Interviewer: A phenylalanine on a helix of our target, a bacterial ester cyclase, meets all three CDR loops of the starting nanobody.

The target sequence is: MEQFKKNKEFIIEYFAAVSGVAKSRSLMEQFATDQGLIGHVEFFEAAFPKYEVLADEITAEDNRVVVRARFKGTHQGDLAGIPATYKSVEFPFAIGYEVENNKIVNHWLIADQMSLMEQLGATPKAEAVH

The starting binder is: QVQLQESGGGLVQAGGSLRLSCTTSGFSLSFNEMSWFRQAPGEEREFVGAIWVKRGTTDYADSVKGRFTISRDNAKNTFYLQMNSLKTEDTAVYYCARLDFKGLFESTVVWGQGTQVTVSS

How should we picture the site?

Designer: That residue is target F43, with H40 and E42 nearby. Numbering runs sequentially along each chain, not by an antibody scheme, and mutations are always in the binder. Every structure and outcome here is a computed prediction, not a measurement.

Interviewer: What's the likely effect of E to Q at position 33, K to R at position 54, S to H at position 107 and V to L at position 109?

Designer: A predicted gain in binding, making this the current lead. Binder E33 sits near the like charge of target E42, whereas neutral Q33 hydrogen-bonds to it. Binder R54 turns a glancing contact into a salt bridge with target D78, and binder H107 bonds to the backbone of target G36, while position 109 loosens from target Q35. Better charge matching plausibly helps, though no mutation is isolated.

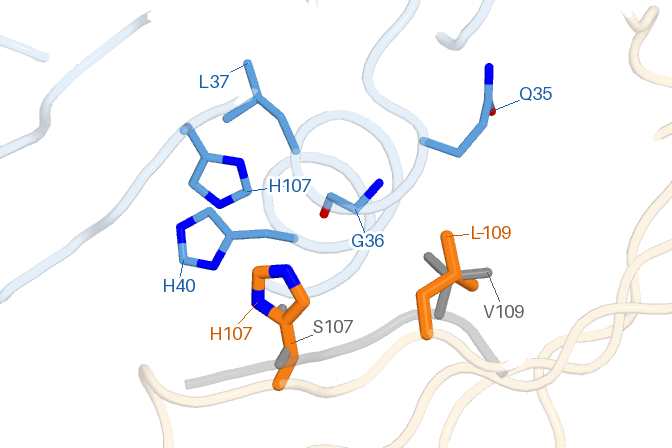
S to H at position 107 and V to L at position 109 near target Q35, G36 and H40, with old side chains gray, new ones orange and target residues blue. In every panel, a dashed line is a polar contact in that particular model; the text follows the consensus of the predictions, so the two can differ.

Interviewer: Do R to Y at position 54, R to L at position 55, L to H at position 99 and F to L at position 101 weaken or strengthen the association?

Designer: They weaken it greatly in the prediction. Binder Y54 rests on target A80 without the salt bridge, and the smaller residue at 101 keeps target F43 but loses H40. Either loss could matter. As with any design that falls short, the mutations are dropped and the current lead stays the base.

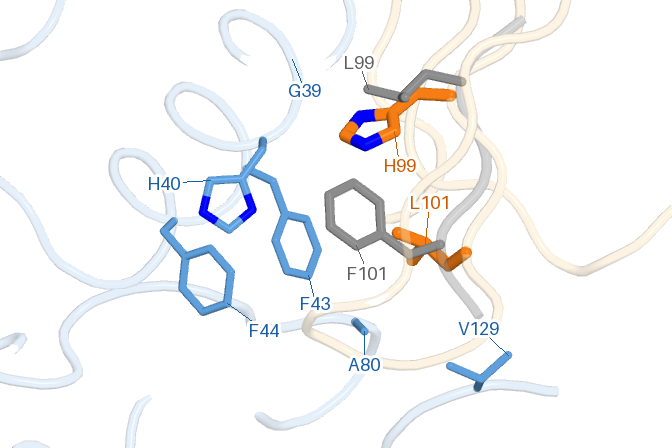
F to L at position 101 and L to H at position 99 near target G39, H40 and F43.

Interviewer: Does complementarity improve with W to M at position 52, D to P at position 59, L to I at position 104 and L to T at position 109?

Designer: No, predicted binding is far worse, and the binder cannot be placed reliably. In the lead, W52 and L104 both lie against target F43, so reshaping them may spoil that fit.

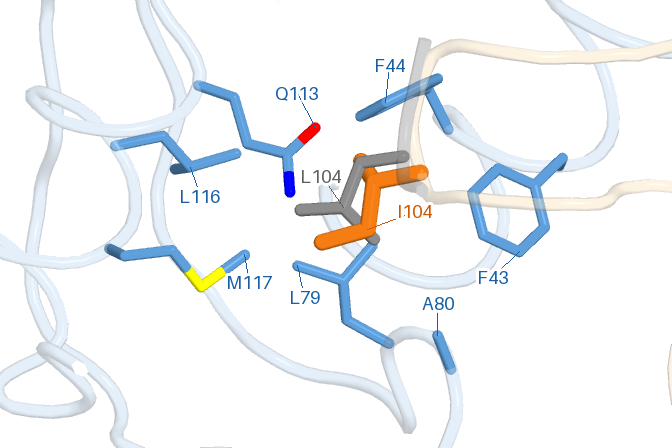
L to I at position 104 near target F43, L79 and Q113.

Interviewer: True or false: binding changes little with N to W at position 32, W to H at position 52, R to I at position 55 and F to Y at position 105.

Designer: False; modelled binding deteriorates sharply, leaving no trustworthy pose. Binder F105 normally occupies a largely hydrophobic pocket of target F44, F91, L109, A111, Q113 and L116, where a hydroxyl may be costly to bury.

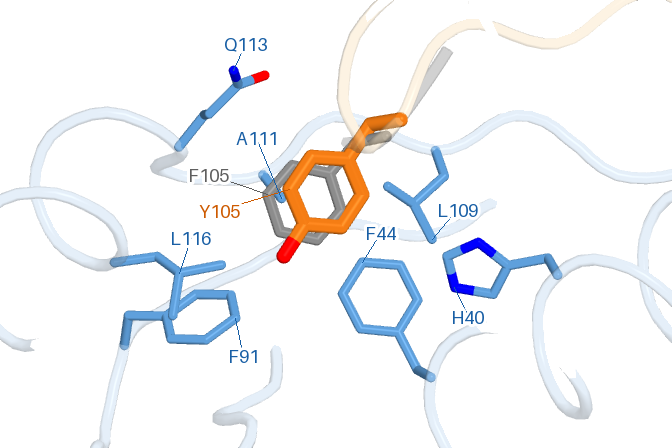
F to Y at position 105 near target F44, F91 and L116.

Interviewer: Good or bad for binding: S to T at position 28, N to D at position 32 and D to A at position 100?

Designer: Good, by prediction, and this design becomes the current lead. None of these positions steadily touches the target, before or after. Binder H107 takes over packing against target H40 from binder F101, but the contacts don't explain the gain.

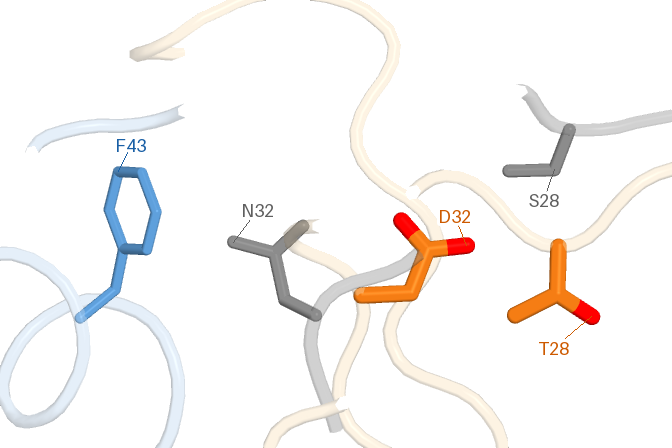
N to D at position 32 and S to T at position 28, with target F43.

Interviewer: What should we expect from W to Y at position 52, R to N at position 54, R to K at position 55 and L to I at position 109?

Designer: A predicted loss in binding. Binder Y52 hydrogen-bonds to target E42 but gives up tryptophan's packing on target G39 and F43. The salt bridge to target D78 and the bond from binder Q33 also go, which probably outweighs the new contacts.

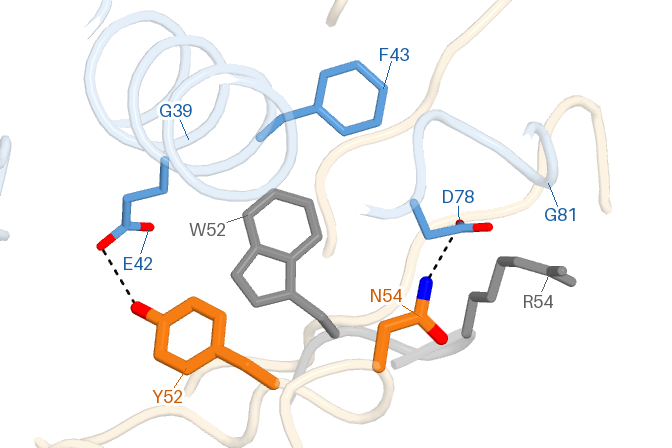
W to Y at position 52 and R to N at position 54 near target E42, F43 and D78.

Interviewer: Is the association stronger or weaker with F to L at position 31, W to N at position 52 and H to S at position 107?

Designer: Much weaker, as modelled. The lead's F31 and W52 both touch target F43, and neither replacement holds a steady contact. Binder S107 only grazes target H40. I suspect the missing aromatic surface.

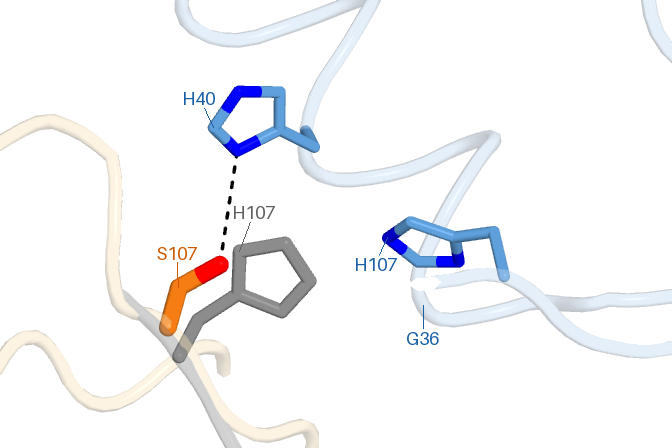
H to S at position 107 near target G36 and H40.

Interviewer: Is the fit better with F to W at position 31, R to F at position 55, L to Y at position 104 and H to T at position 107?

Designer: No, computed binding worsens greatly, and the pose is uncertain. The lead's F31 and L104 already nestle against target F43, so larger side chains might crowd it.

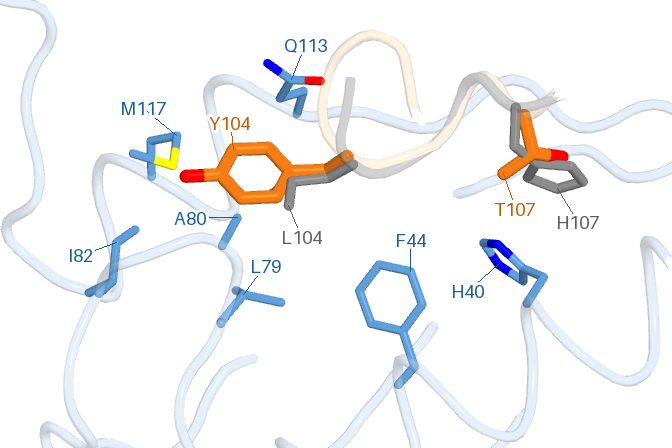
L to Y at position 104 and H to T at position 107 near target H40, L79 and Q113.

Interviewer: True or false: F to Y at position 31, F to E at position 105 and L to H at position 109 make little difference.

Designer: False; predicted binding falls steeply, with no dependable placement. Glutamate at 105 would bring a charge into the hydrophobic pocket, a likely penalty because it must shed water to enter.

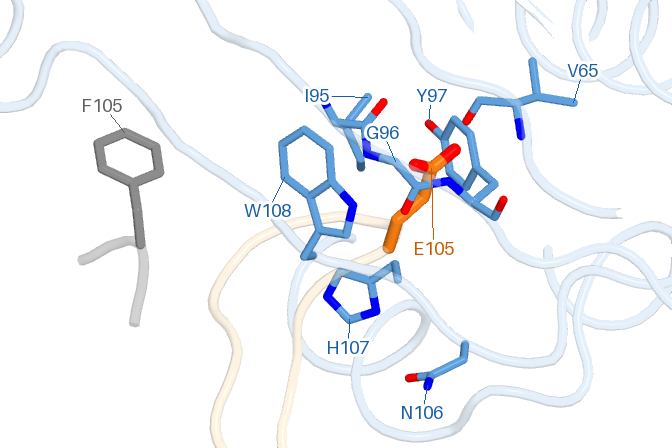
F to E at position 105, laid onto the earlier design's pose, with target V65, Y97 and W108.

Interviewer: Good or bad: L to F at position 29, V to L at position 53, R to D at position 55 and H to F at position 107?

Designer: Bad for predicted binding. The lead's R55 leans on target A46 and bonds to the backbone of target D78; aspartate does neither, and its charge may be unwelcome near that acidic residue. Binder F107 keeps the packing on target G36 and H40 and adds the target's own H107, while positions 29 and 53 stay off the interface.

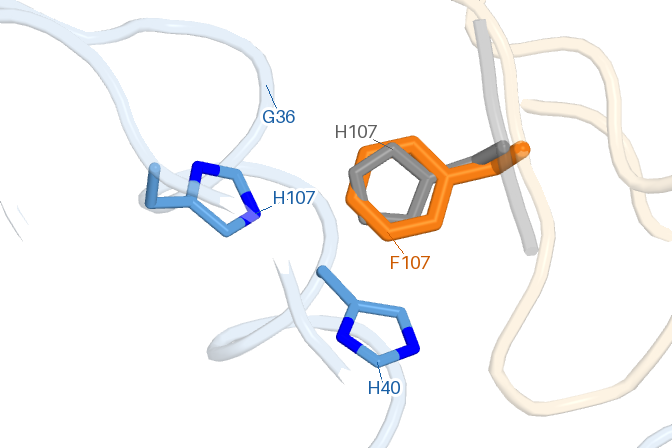
H to F at position 107 near target G36, H40 and H107.

Interviewer: What's likely to follow from R to I at position 55, F to R at position 101, G to K at position 103 and F to Q at position 105?

Designer: A large predicted loss, and no convincing complex emerges. CDR3 trades the rings that cover target F43 and fill the pocket for flexible polar chains, presumably poor partners for those greasy surfaces.

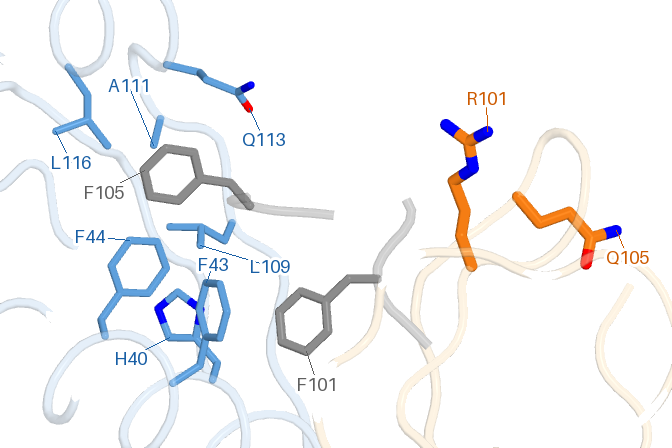
F to Q at position 105 and F to R at position 101, laid onto the earlier design's pose, with target F43, F44 and L116.

Interviewer: Does the association tighten or loosen with Q to R at position 33, W to Y at position 52, R to H at position 55 and L to Q at position 104?

Designer: It is expected to loosen greatly, and the binder's position becomes unclear. Arginine could in principle pair with target E42, but any such benefit is hidden. Glutamine at 104 probably suits target F43 and L79 less well than leucine does.

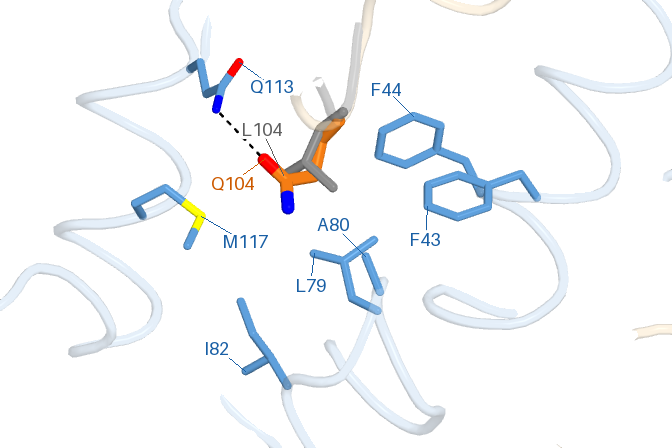
L to Q at position 104 near target F43, L79 and Q113.

Interviewer: Do the surfaces match better with F to L at position 31, R to P at position 54, R to Y at position 55 and L to R at position 99?

Designer: No, modelled binding is much worse, without a settled pose. Proline cannot form the salt bridge to target D78 and may distort CDR2. Arginine at 99 also puts a long, charged chain where leucine lies against target G39.

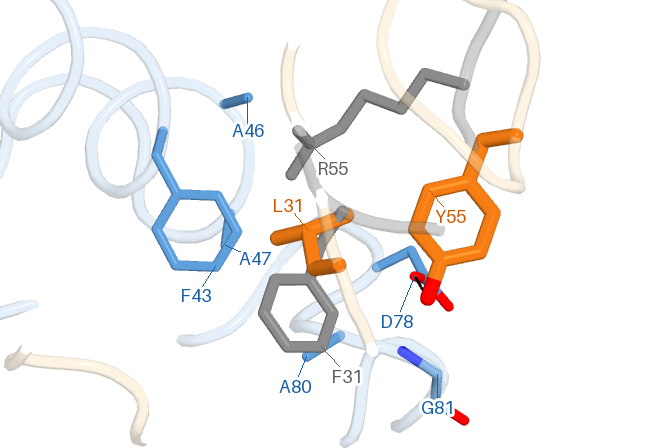
R to Y at position 55 and F to L at position 31 near target F43, A46, D78 and A80.

Interviewer: True or false: binding hardly moves with D to S at position 59, F to G at position 101, L to H at position 104 and F to Y at position 105.

Designer: False; computed binding drops sharply, and the arrangement is unreliable. Serine removes a like charge near target E42, but three hydrophobic CDR3 side chains vanish or turn more polar at once, which seems the greater cost.

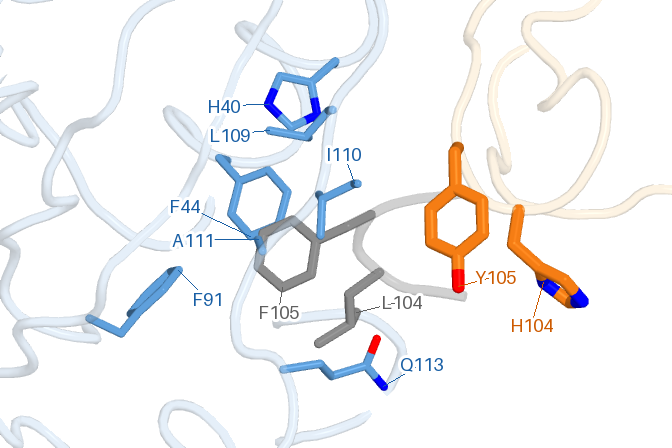
F to Y at position 105 and L to H at position 104, laid onto the earlier design's pose, with target H40, F44 and F91.

Interviewer: Helpful or harmful: S to G at position 30, R to T at position 55, G to N at position 103 and H to S at position 107?

Designer: Helpful for predicted binding, so this is now the current lead. Binder T55 rests against target D78, and binder S107 hydrogen-bonds to target H40. That histidine also gains packing from binder F101 and a backbone bond from binder L104. Positions 30 and 103 make little or no contact. The closer hold on target H40 may be the reason, and it suggests that S107 is not the main problem in the earlier design containing L31 and N52.

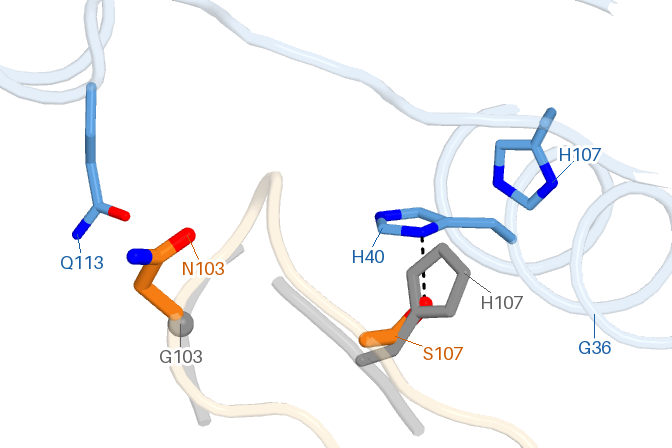
H to S at position 107 and G to N at position 103 near target G36, H40 and Q113.

Interviewer: What's the probable effect of D to Q at position 59, L to F at position 99 and S to T at position 107?

Designer: A large loss in predicted binding. Binder Q59 replaces a like-charge pairing with a hydrogen bond to target E42, and binder F99 spreads over target G36, G39 and H40, both seemingly favorable. Binder T107 touches H40 without serine's hydrogen bond. That may matter, but the contacts don't account for so large a fall.

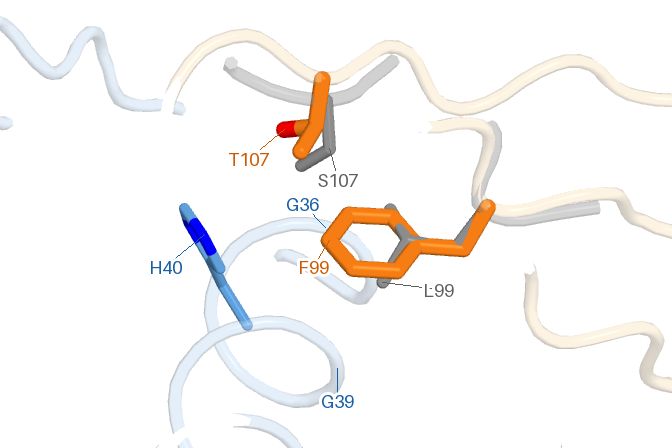
L to F at position 99 and S to T at position 107 near target G36, G39 and H40.

Interviewer: Do T to K at position 55, L to S at position 99, F to L at position 101 and F to V at position 105 strengthen or weaken the pairing?

Designer: They weaken it markedly, as computed. Binder V105 reaches only target A111 and Q113, leaving the pocket's aromatic and leucine walls untouched, and binder K55 lets go of target D78. Binder L101 picks up target F44, L79 and A80, apparently too little to compensate.

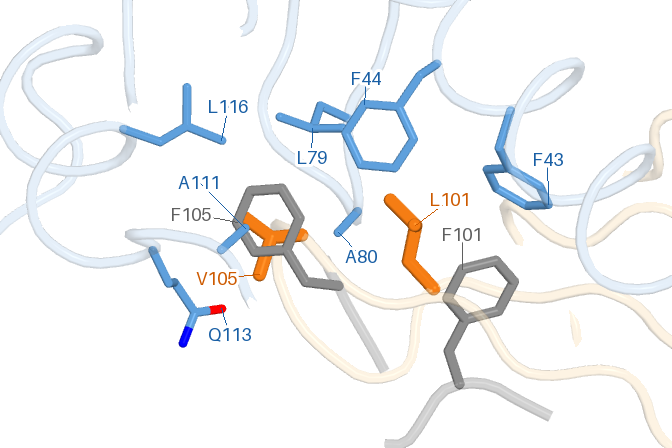
F to V at position 105 and F to L at position 101 near target F43, F44, A111 and Q113.

Interviewer: Is complementarity improved by D to N at position 32, Q to Y at position 33, T to R at position 55 and S to G at position 107?

Designer: No, predicted binding is far poorer, with no credible docking. Binder N32 and R55 both appear in earlier leads, so suspicion falls on the other two mutations. They replace the side chains that hydrogen-bond to target E42 and H40.

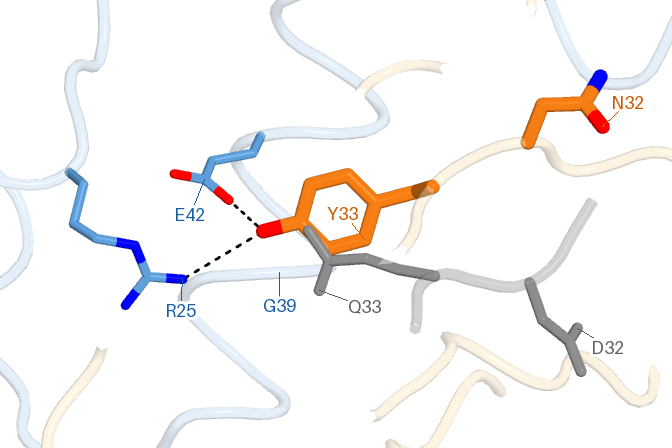
Q to Y at position 33 and D to N at position 32 near target R25, G39 and E42.

Interviewer: Which design comes out best overall?

Designer: The current lead, predicted to bind far better than the starting nanobody. It differs from the start by carrying T28, G30, D32, Q33, R54, T55, A100, N103 and L109, with position 107 back at serine.

Its sequence is: QVQLQESGGGLVQAGGSLRLSCTTSGFTLGFDQMSWFRQAPGEEREFVGAIWVRTGTTDYADSVKGRFTISRDNAKNTFYLQMNSLKTEDTAVYYCARLAFKNLFESTLVWGQGTQVTVSS

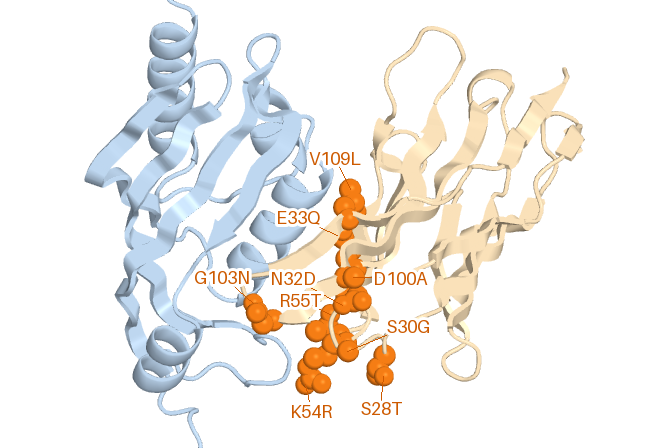
The whole final complex, with the target pale blue, the binder pale orange and side chains that differ from the start as orange spheres.

Interviewer: So what does this target want from a binder?

Designer: The predictions favor a closely fitted hydrophobic core. Binder F105 fills the pocket beside target F44 and F91, while binder F31, W52, F101 and L104 surround target F43, and binder L99 covers target G39. Around that core they favor polar partners: neutral Q33 for target E42, positive R54 for target D78 and the small hydroxyl of S107 for target H40.

They disfavor shrinking, enlarging or adding polarity to the core side chains, and giving up the salt bridge. Because the mutations come in groups, each preference is an inference, but every design here that alters that core is predicted to bind worse, even when it gains other contacts.